Reading edits to a nanobody against PtsP

The target is the bacterial phosphoenolpyruvate-protein phosphotransferase PtsP.

Target sequence: MLKVLKRIVQEVTAARQLSEALGVLVQQINKAINAEAASVYLIDTKHAEYVLIATEGLNKQAQFRVRISLDSGLVGLVGRREEPINIEDAPAHPDFYHNPLLGEEHLKAFLGVPIIQHRKLYGVLIVQQAEQRHFDDTEESFLITLAAQLGGSLPTQRLQEN

Starting nanobody, numbered sequentially like the target: QVQLQESGGGLVQPGGSLRLSCAASGFTLTESAESWVRQAPGEGREWVSDISGRGGRAYYADSVKGRFTIARDNVKNTLYLLMDSLKSDDTAVYYCARYEIDEPVNEIGEYWGQGTQVTVSS

A model of the two together, with the target as the first chain:
């Protein structure tokens, strides 16, 4: 896991564009965890929405087109709690709210983690599987660590005293 | 202000070809991904094709795969859609869309052109 994590971070950091870096990230996560889907949402702060930026395993046409209110869905739950959310049956969860454009109807297991840097939430990193199960502690720790590294790589405001 | 302007539409016979262009200007954002979307009369918008990143991975809807090609000229900031073997089903208004991520991340902008009409009829 540690060797795979280091390689993923190196590849993401080497990418010249953020959306391209996140595309590489989700592909590598699927390989590392053997997940059916991996996805990254970033926060559009101005509109108070999560925007799907990259996915591997969900519908590609959903990228940039799915926007989720900060208060909605399991993505919103991850953001509000600022903690990992690990659910064996996402469609059965009371906070579940899906957009058909995603193509996630068959997916049960859900693990979402917040992407945080300097106390600011930038987004949510998610993995999903059709199998109804919890992601184990190794898988959860891997995703938490990767989200922390990603937060450090995202552009941050350099605003000091404005 | 970001402005997108499509051109190159027109009337064409089945089996014909067209090249659509989408010129972009006035942008202040630092990252983009681009797509073509179409809308036939009385229908919702249908995704046609995406291109992303500087290396330009291209994706196509099944209905156009093998007939349409998306391309981008980053120097001219222009997106193209090359349409071959046109069918009557391809009749629609074609829109380009650009998605831009602020750096540092604050807004993920969505920008649309006004559309260009493509009509395929015998």
């Amino acid at each position: 896991m540690l060797k795979v994590l280091k390689r993923i971070v190196q590849e993401v950091t080497a990418a010249r564009q953020l959306s391209e870096a996140l595309g590489v990230l989700v592909q590598q996560i699927n390989k590392a965890i053997n997940a059916e889907a991996a996805s990254v949402y970033l926060i559009d702060t101005k509109h108070a929405e999560y925007v799907l930026i990259a996915t591997e395993g969900l519908n590609k046409q959903a990228q940039f087109r799915v926007r989720i209110s900060l208060d909605s869905g399991l993505v919103g739950l991850v953001g509000r709690r600022e903690e990992p959310i690990n659910i064996e049956d996402a469609p059965a969860h009371p906070d579940f709210y899906h957009n058909p454009l995603l193509g996630e109807e068959h997916l049960k297991a859900f693990l979402g983690v917040p992407i945080i840097q300097h106390r600011k939430l930038y987004g949510v990193l998610i993995v999903q599987q059709a199998e109804q199960r919890h992601f184990d502690d190794t898988e959860e720790s891997f995703l938490i660590t990767l989200a922390a590294q990603l937060g450090g790589s995202l552009p941050t405001q350099r605003l000091q005293e404005n | 202000q970001v402005q997108l302007q499509e051109s190159g539409g027109g009337l064409v016979q089945p089996g014909g070809s067209l090249r659509l262009s989408c010129a972009a200007s006035g942008f202040t954002l630092t990252e983009s991904a681009e797509s073509w979307v179409r809308q036939a009369p009385g229908e919702g918008r249908e995704w046609v094709s995406d291109i992303s990143g500087r290396g330009g991975r291209a994706y196509y809807a099944d209905s156009v795969k093998g007939r349409f090609t998306i391309a981008r000229d980053n120097v001219k900031n222009t997106l193209y859609l090359l349409m071959d073997s046109l069918k009557s089903d391809d009749t629609a208004v074609y829109y380009c869309a650009r998605y831009e991520i602020d750096e540092p991340v604050n807004e993920i902008g969505e920008y649309w052109g006004q559309g260009t009409q493509v009509t395929v009829s015998s």

The structures and changes in binding described here are all computed, not measured.

What happens when the binder changes R to G at position 54, in CDR2?

Prediction: The edit is advantageous. Arginine only grazes target E20, whereas glycine makes a backbone hydrogen bond to target Q17. Shedding a long side chain may let the loop approach more closely. This design becomes the parent, the basis for further edits.

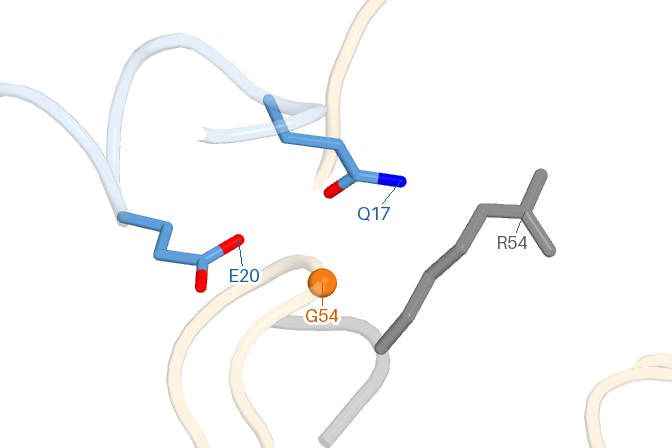
R to G at position 54, with the old side chain gray, the new residue orange, and target Q17 and E20 blue. In every panel, a dashed line is a polar contact in that particular model; some don't hold up in repeat predictions, and the text doesn't count them.

How does N to L at position 106, in CDR3, compare with this parent?

Prediction: It is damaging. The backbone hydrogen bond with target T45 survives, and leucine adds packing against target Y122, but binder I108 loses contact with target F64. The new contact may come at the expense of the loop's fit nearby.

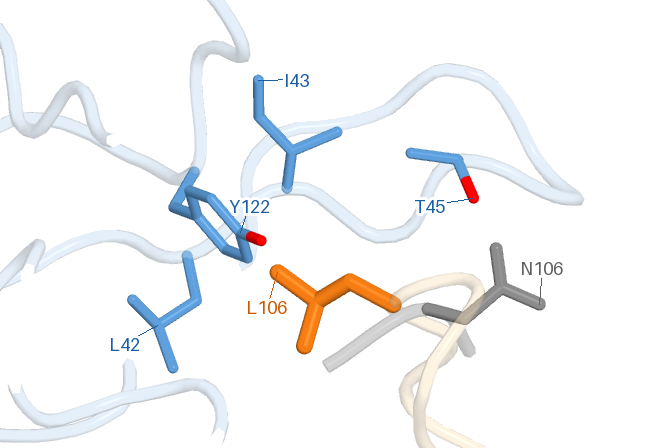
N to L at position 106, with target L42, I43, T45 and Y122.

What about E to L at position 31, in CDR1?

Prediction: The edit is tolerated, with no clear change, so the parent stays. Glutamate lies against target Q17 and S19 and hydrogen bonds to S19, while leucine merely brushes Q17. Some packing on target F64 and R65 also goes, but gains elsewhere, including a salt bridge from binder E110 to target R67, may compensate.

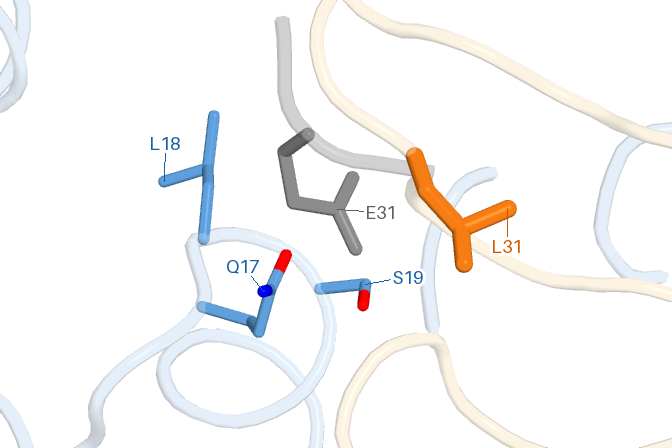
E to L at position 31, beside target Q17, L18 and S19.

What follows from A to M at position 33, in CDR1, together with R to F at position 57, in CDR2?

Prediction: The pair is strongly advantageous. Position 33 touches target F64 either way. At 57, a hydrogen bond to target Q27 gives way to packing across E20, G23, V24 and Q27 of a target helix, where glycine plausibly leaves room for a flat ring. Binder S52 and G54 also gain hydrogen bonds to target E20. This design cannot separate the two edits, and both pass into the new parent.

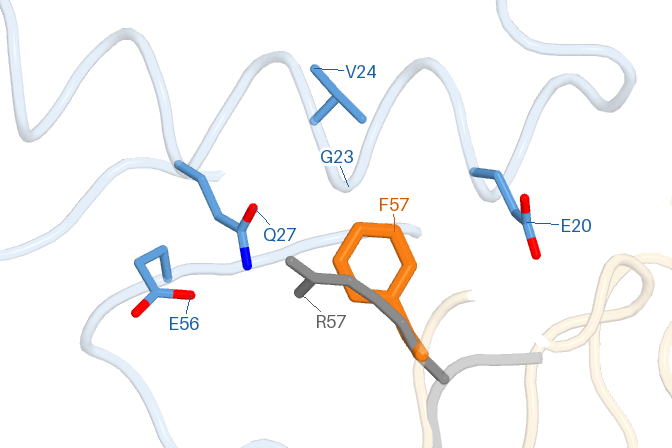
R to F at position 57, with target E20, G23, V24 and Q27.

How does the binder fare with M to V at position 33 and E to G at position 107, in CDR3?

Prediction: Together they are damaging. Valine still meets target F64, but glycine gives up glutamate's salt bridge to target K46 and its packing on K46 and H47. Losing that charge pair is a likely cause, though valine may contribute.

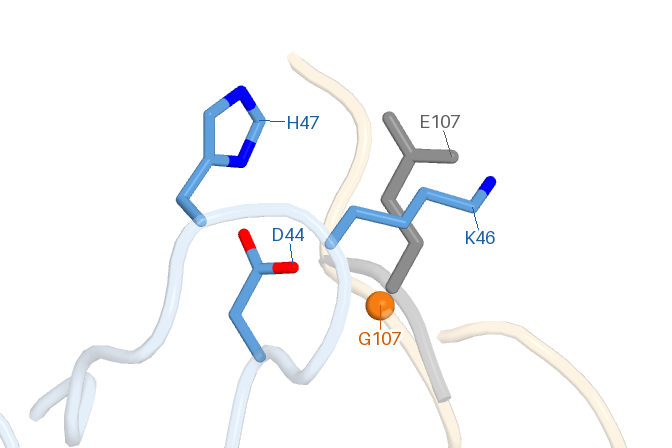
E to G at position 107, near target D44, K46 and H47.

What if Y to A at position 59, in CDR2, accompanies Y to L at position 99, in CDR3?

Prediction: The combination is severely damaging. Alanine hardly reaches target K60, on which the tyrosine rested. Leucine keeps contact with target F64, while hydrogen bonds from binder S35 to target R65 and binder S52 to target E20 disappear. Either ring, or both, may provide a fit that smaller side chains cannot.

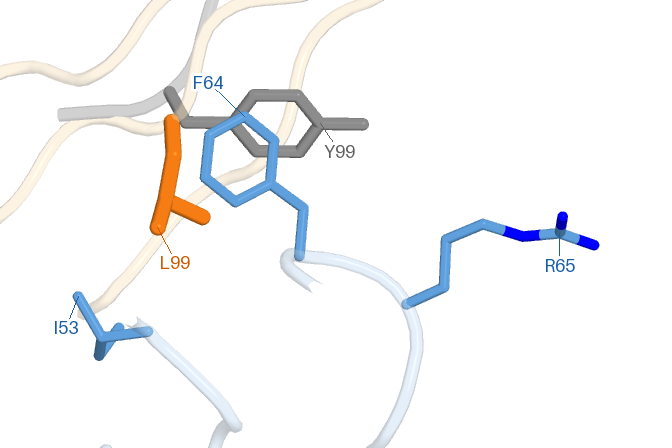
Y to L at position 99, with target I53, F64 and R65.

What comes of combining T to R at position 30 and S to F at position 32, in CDR1, with G to S at position 55, in CDR2?

Prediction: These edits are damaging. Arginine gains a backbone hydrogen bond to target Q17, but position 32 loses its hold on target S19 and F64. Binder positions 52, 55 and 56 all lose hydrogen bonds to target E20. Phenylalanine may be too bulky, or the CDR2 turn may need glycine's flexibility.

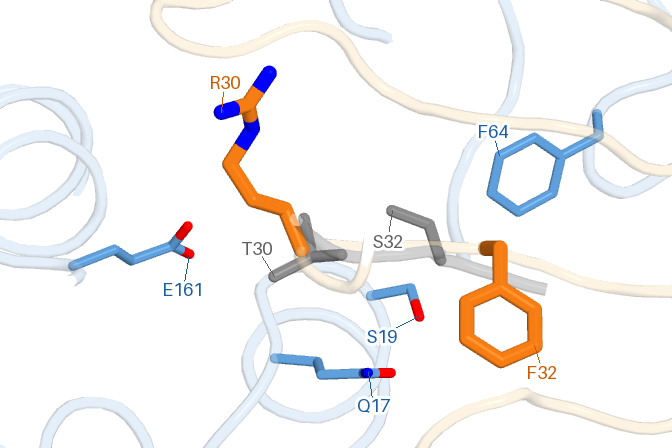
S to F at position 32 and T to R at position 30, with target Q17, S19 and F64.

How does A to R at position 58, in CDR2, affect the design?

Prediction: It is tolerated, leaving the design about level with the parent, which is retained. Neither residue makes lasting contact with the target, which probably explains why the added size and charge matter little.

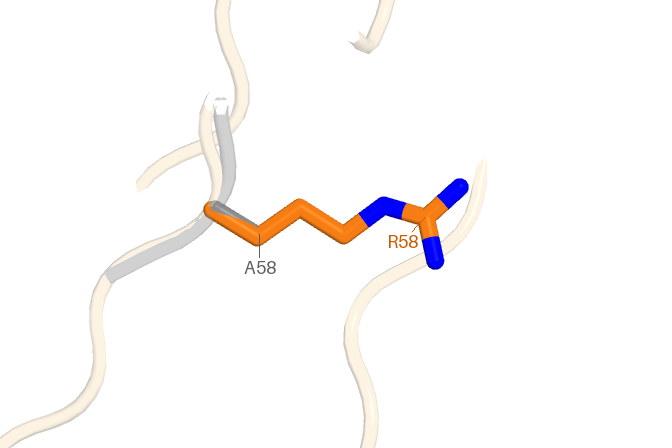
A to R at position 58, with no target residue close enough to draw.

What does Y to K at position 99 do?

Prediction: This edit is highly damaging. Lysine still touches target F64 and even hydrogen bonds to its backbone, but it brings a positive charge close to target R65. The binder shifts, with its S32 losing target S19 and F64, and its I101 losing target L18. Repulsion and the missing ring probably outweigh the added bond.

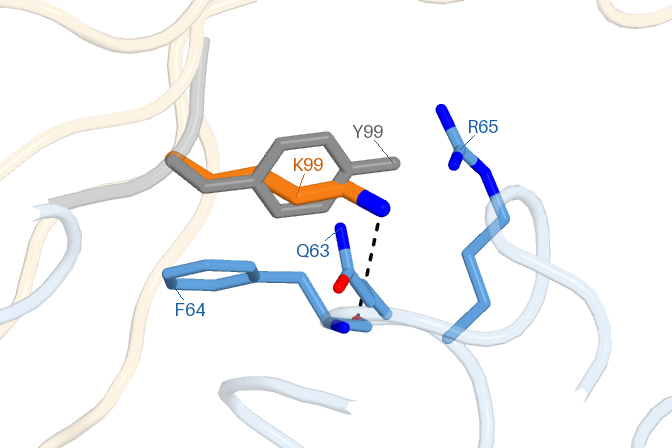
Y to K at position 99, beside target Q63, F64 and R65.

What is the effect of P to E at position 104 with V to E at position 105, both in CDR3?

Prediction: The effect is severely damaging. In the parent, proline rests on target T156 and valine lightly touches target L18, I43, Y122 and P155. The variant cannot be placed reliably, so its contacts are unknown. Two negative charges may be a poor match for this largely nonpolar patch.

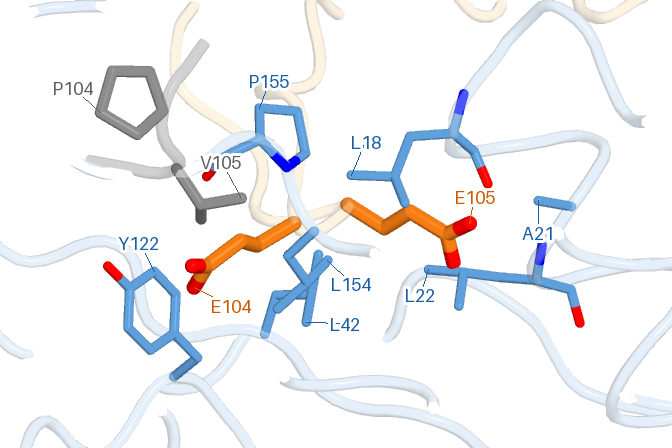
P to E at position 104 and V to E at position 105, laid onto the parent's pose near target L18, Y122 and P155.

And if P to E at position 104 is paired instead with M to A at position 33?

Prediction: This pairing is also very damaging. Alanine keeps contact with target F64, but position 104 lets go of target T156. Binder G54 loses its hydrogen bonds to target Q17 and E20, and binder E107 leaves target H47. The losses span two loops and cannot be assigned to either edit alone.

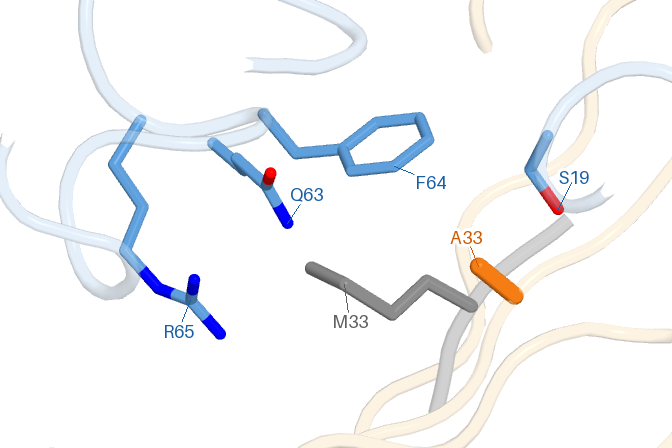
M to A at position 33, with target S19, Q63, F64 and R65.

How does F to I at position 57 turn out?

Prediction: The swap is damaging. Isoleucine makes no stable contact with the target helix that phenylalanine covered, and binder G55 and G56 lose backbone hydrogen bonds to target E20. Hydrophobicity alone seems insufficient here, and the ring's reach and flat face probably matter.

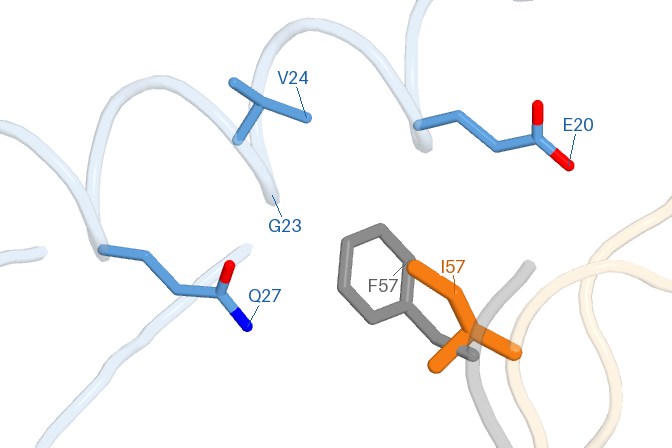
F to I at position 57, with target E20, G23, V24 and Q27.

What results from S to L at position 32, M to A at position 33 and, in CDR3, G to D at position 109?

Prediction: The set is advantageous and becomes the parent. Leucine keeps the backbone hydrogen bond to target S19, and positions 32 and 33 both still touch target F64. Aspartate forms a salt bridge with target K46 where glycine had no lasting contact. The binder shifts, trading some CDR2 contacts with target E20 for hydrogen bonds to target S19, I43 and T45. The charge pair and the more hydrophobic leucine may both help, but neither is tested alone.

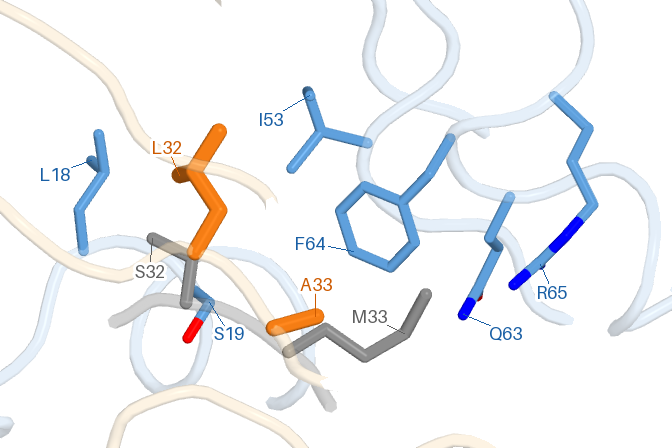
S to L at position 32 and M to A at position 33, near target L18, S19 and F64.

Where does L to V at position 29, in CDR1, plus I to E at position 108, in CDR3, lead?

Prediction: The pair is severely damaging. Leucine only skims target L159, whereas isoleucine nestles against target L42, D44 and V51 and makes backbone hydrogen bonds to D44 and R67. No reliable bound arrangement emerges for the variant. Putting a negative charge among nonpolar residues and beside an aspartate is the likelier cause, though the edits are not separated.

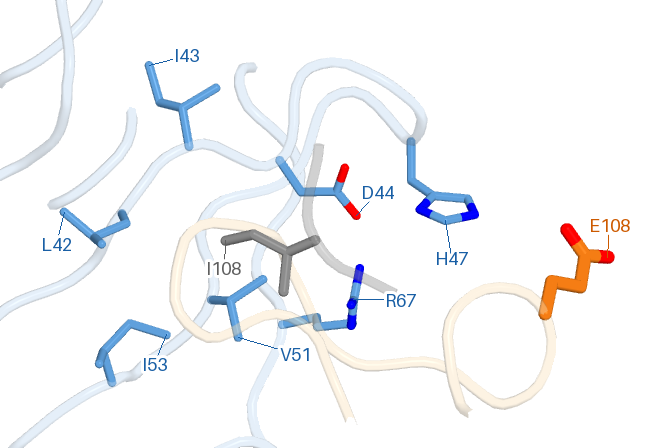
I to E at position 108, laid onto the parent's pose near target L42, D44, V51 and R67.

What happens with T to L at position 28, in CDR1, and G to Y at position 54?

Prediction: These edits are strongly damaging. Position 28 loses only a faint touch on target L159. Tyrosine packs against target R16 and Q17 and makes a backbone hydrogen bond to Q17, which glycine only grazes in this parent. The contacts do not explain the outcome, although it fits the earlier preference for glycine over a large residue at 54.

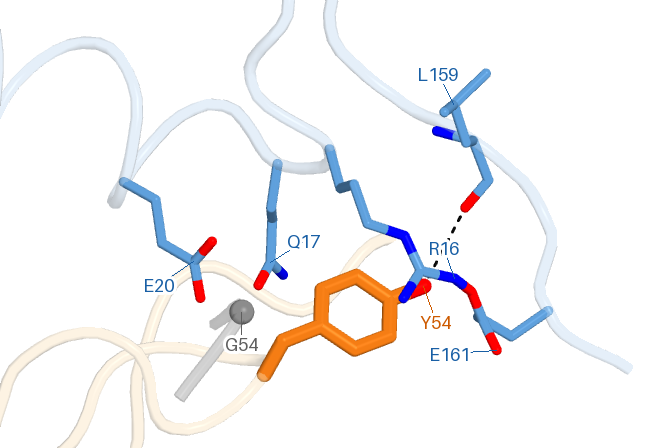
G to Y at position 54, with target R16, Q17 and E20.

What does P to E at position 104 do by itself?

Prediction: It is tolerated, with about the same outcome as the parent, which stays. Proline now rests against target R158, and glutamate only brushes it, forming no salt bridge. The earlier damage may therefore have come from the accompanying edits, or from that parent's different pose.

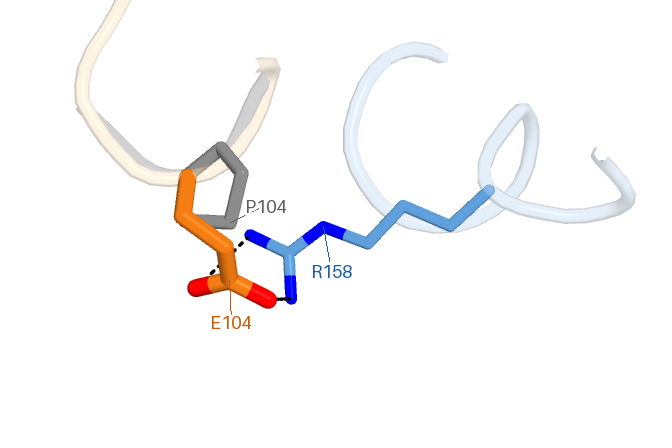
P to E at position 104, beside target R158.

The best design overall carries S to L at position 32, R to G at position 54, R to F at position 57 and G to D at position 109. Together these edits are predicted to be strongly advantageous over the start, with a confidently modelled interface.

Its sequence: QVQLQESGGGLVQPGGSLRLSCAASGFTLTELAESWVRQAPGEGREWVSDISGGGGFAYYADSVKGRFTIARDNVKNTLYLLMDSLKSDDTAVYYCARYEIDEPVNEIDEYWGQGTQVTVSS

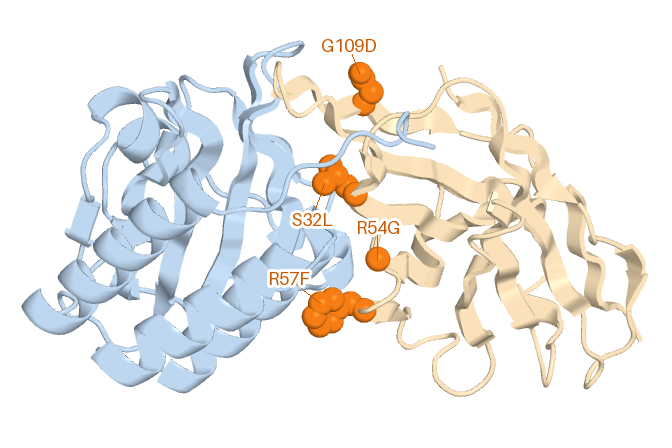
The final complex, with the target pale blue, the binder pale orange and side chains that differ from the start as orange spheres.

Against this target, the predictions favor a CDR3 with hydrophobic I108 on target L42 and V51, acidic residues at 107 and 109 beside target K46, and N106 hydrogen bonding to target I43 and T45. In CDR2 they favor aromatic F57 across the target helix at G23 and V24, with glycine at 54 and probably 55. Binder L32, A33 and Y99 gather around target F64, binder S35, W47 and D50 hold target R65, and binder Y59 rests on target K60. Some of these roles are inferred only from combined edits or modelled contacts.

Binder positions 31, 58 and, in the final pose, 104 appear more forgiving. The predictions argue against a positive charge at 99, leucine at 106 and loss of the ring at 57. Less directly, they disfavor acidic residues at 105 or 108, bulk at 54, and shrinking both Y59 and Y99.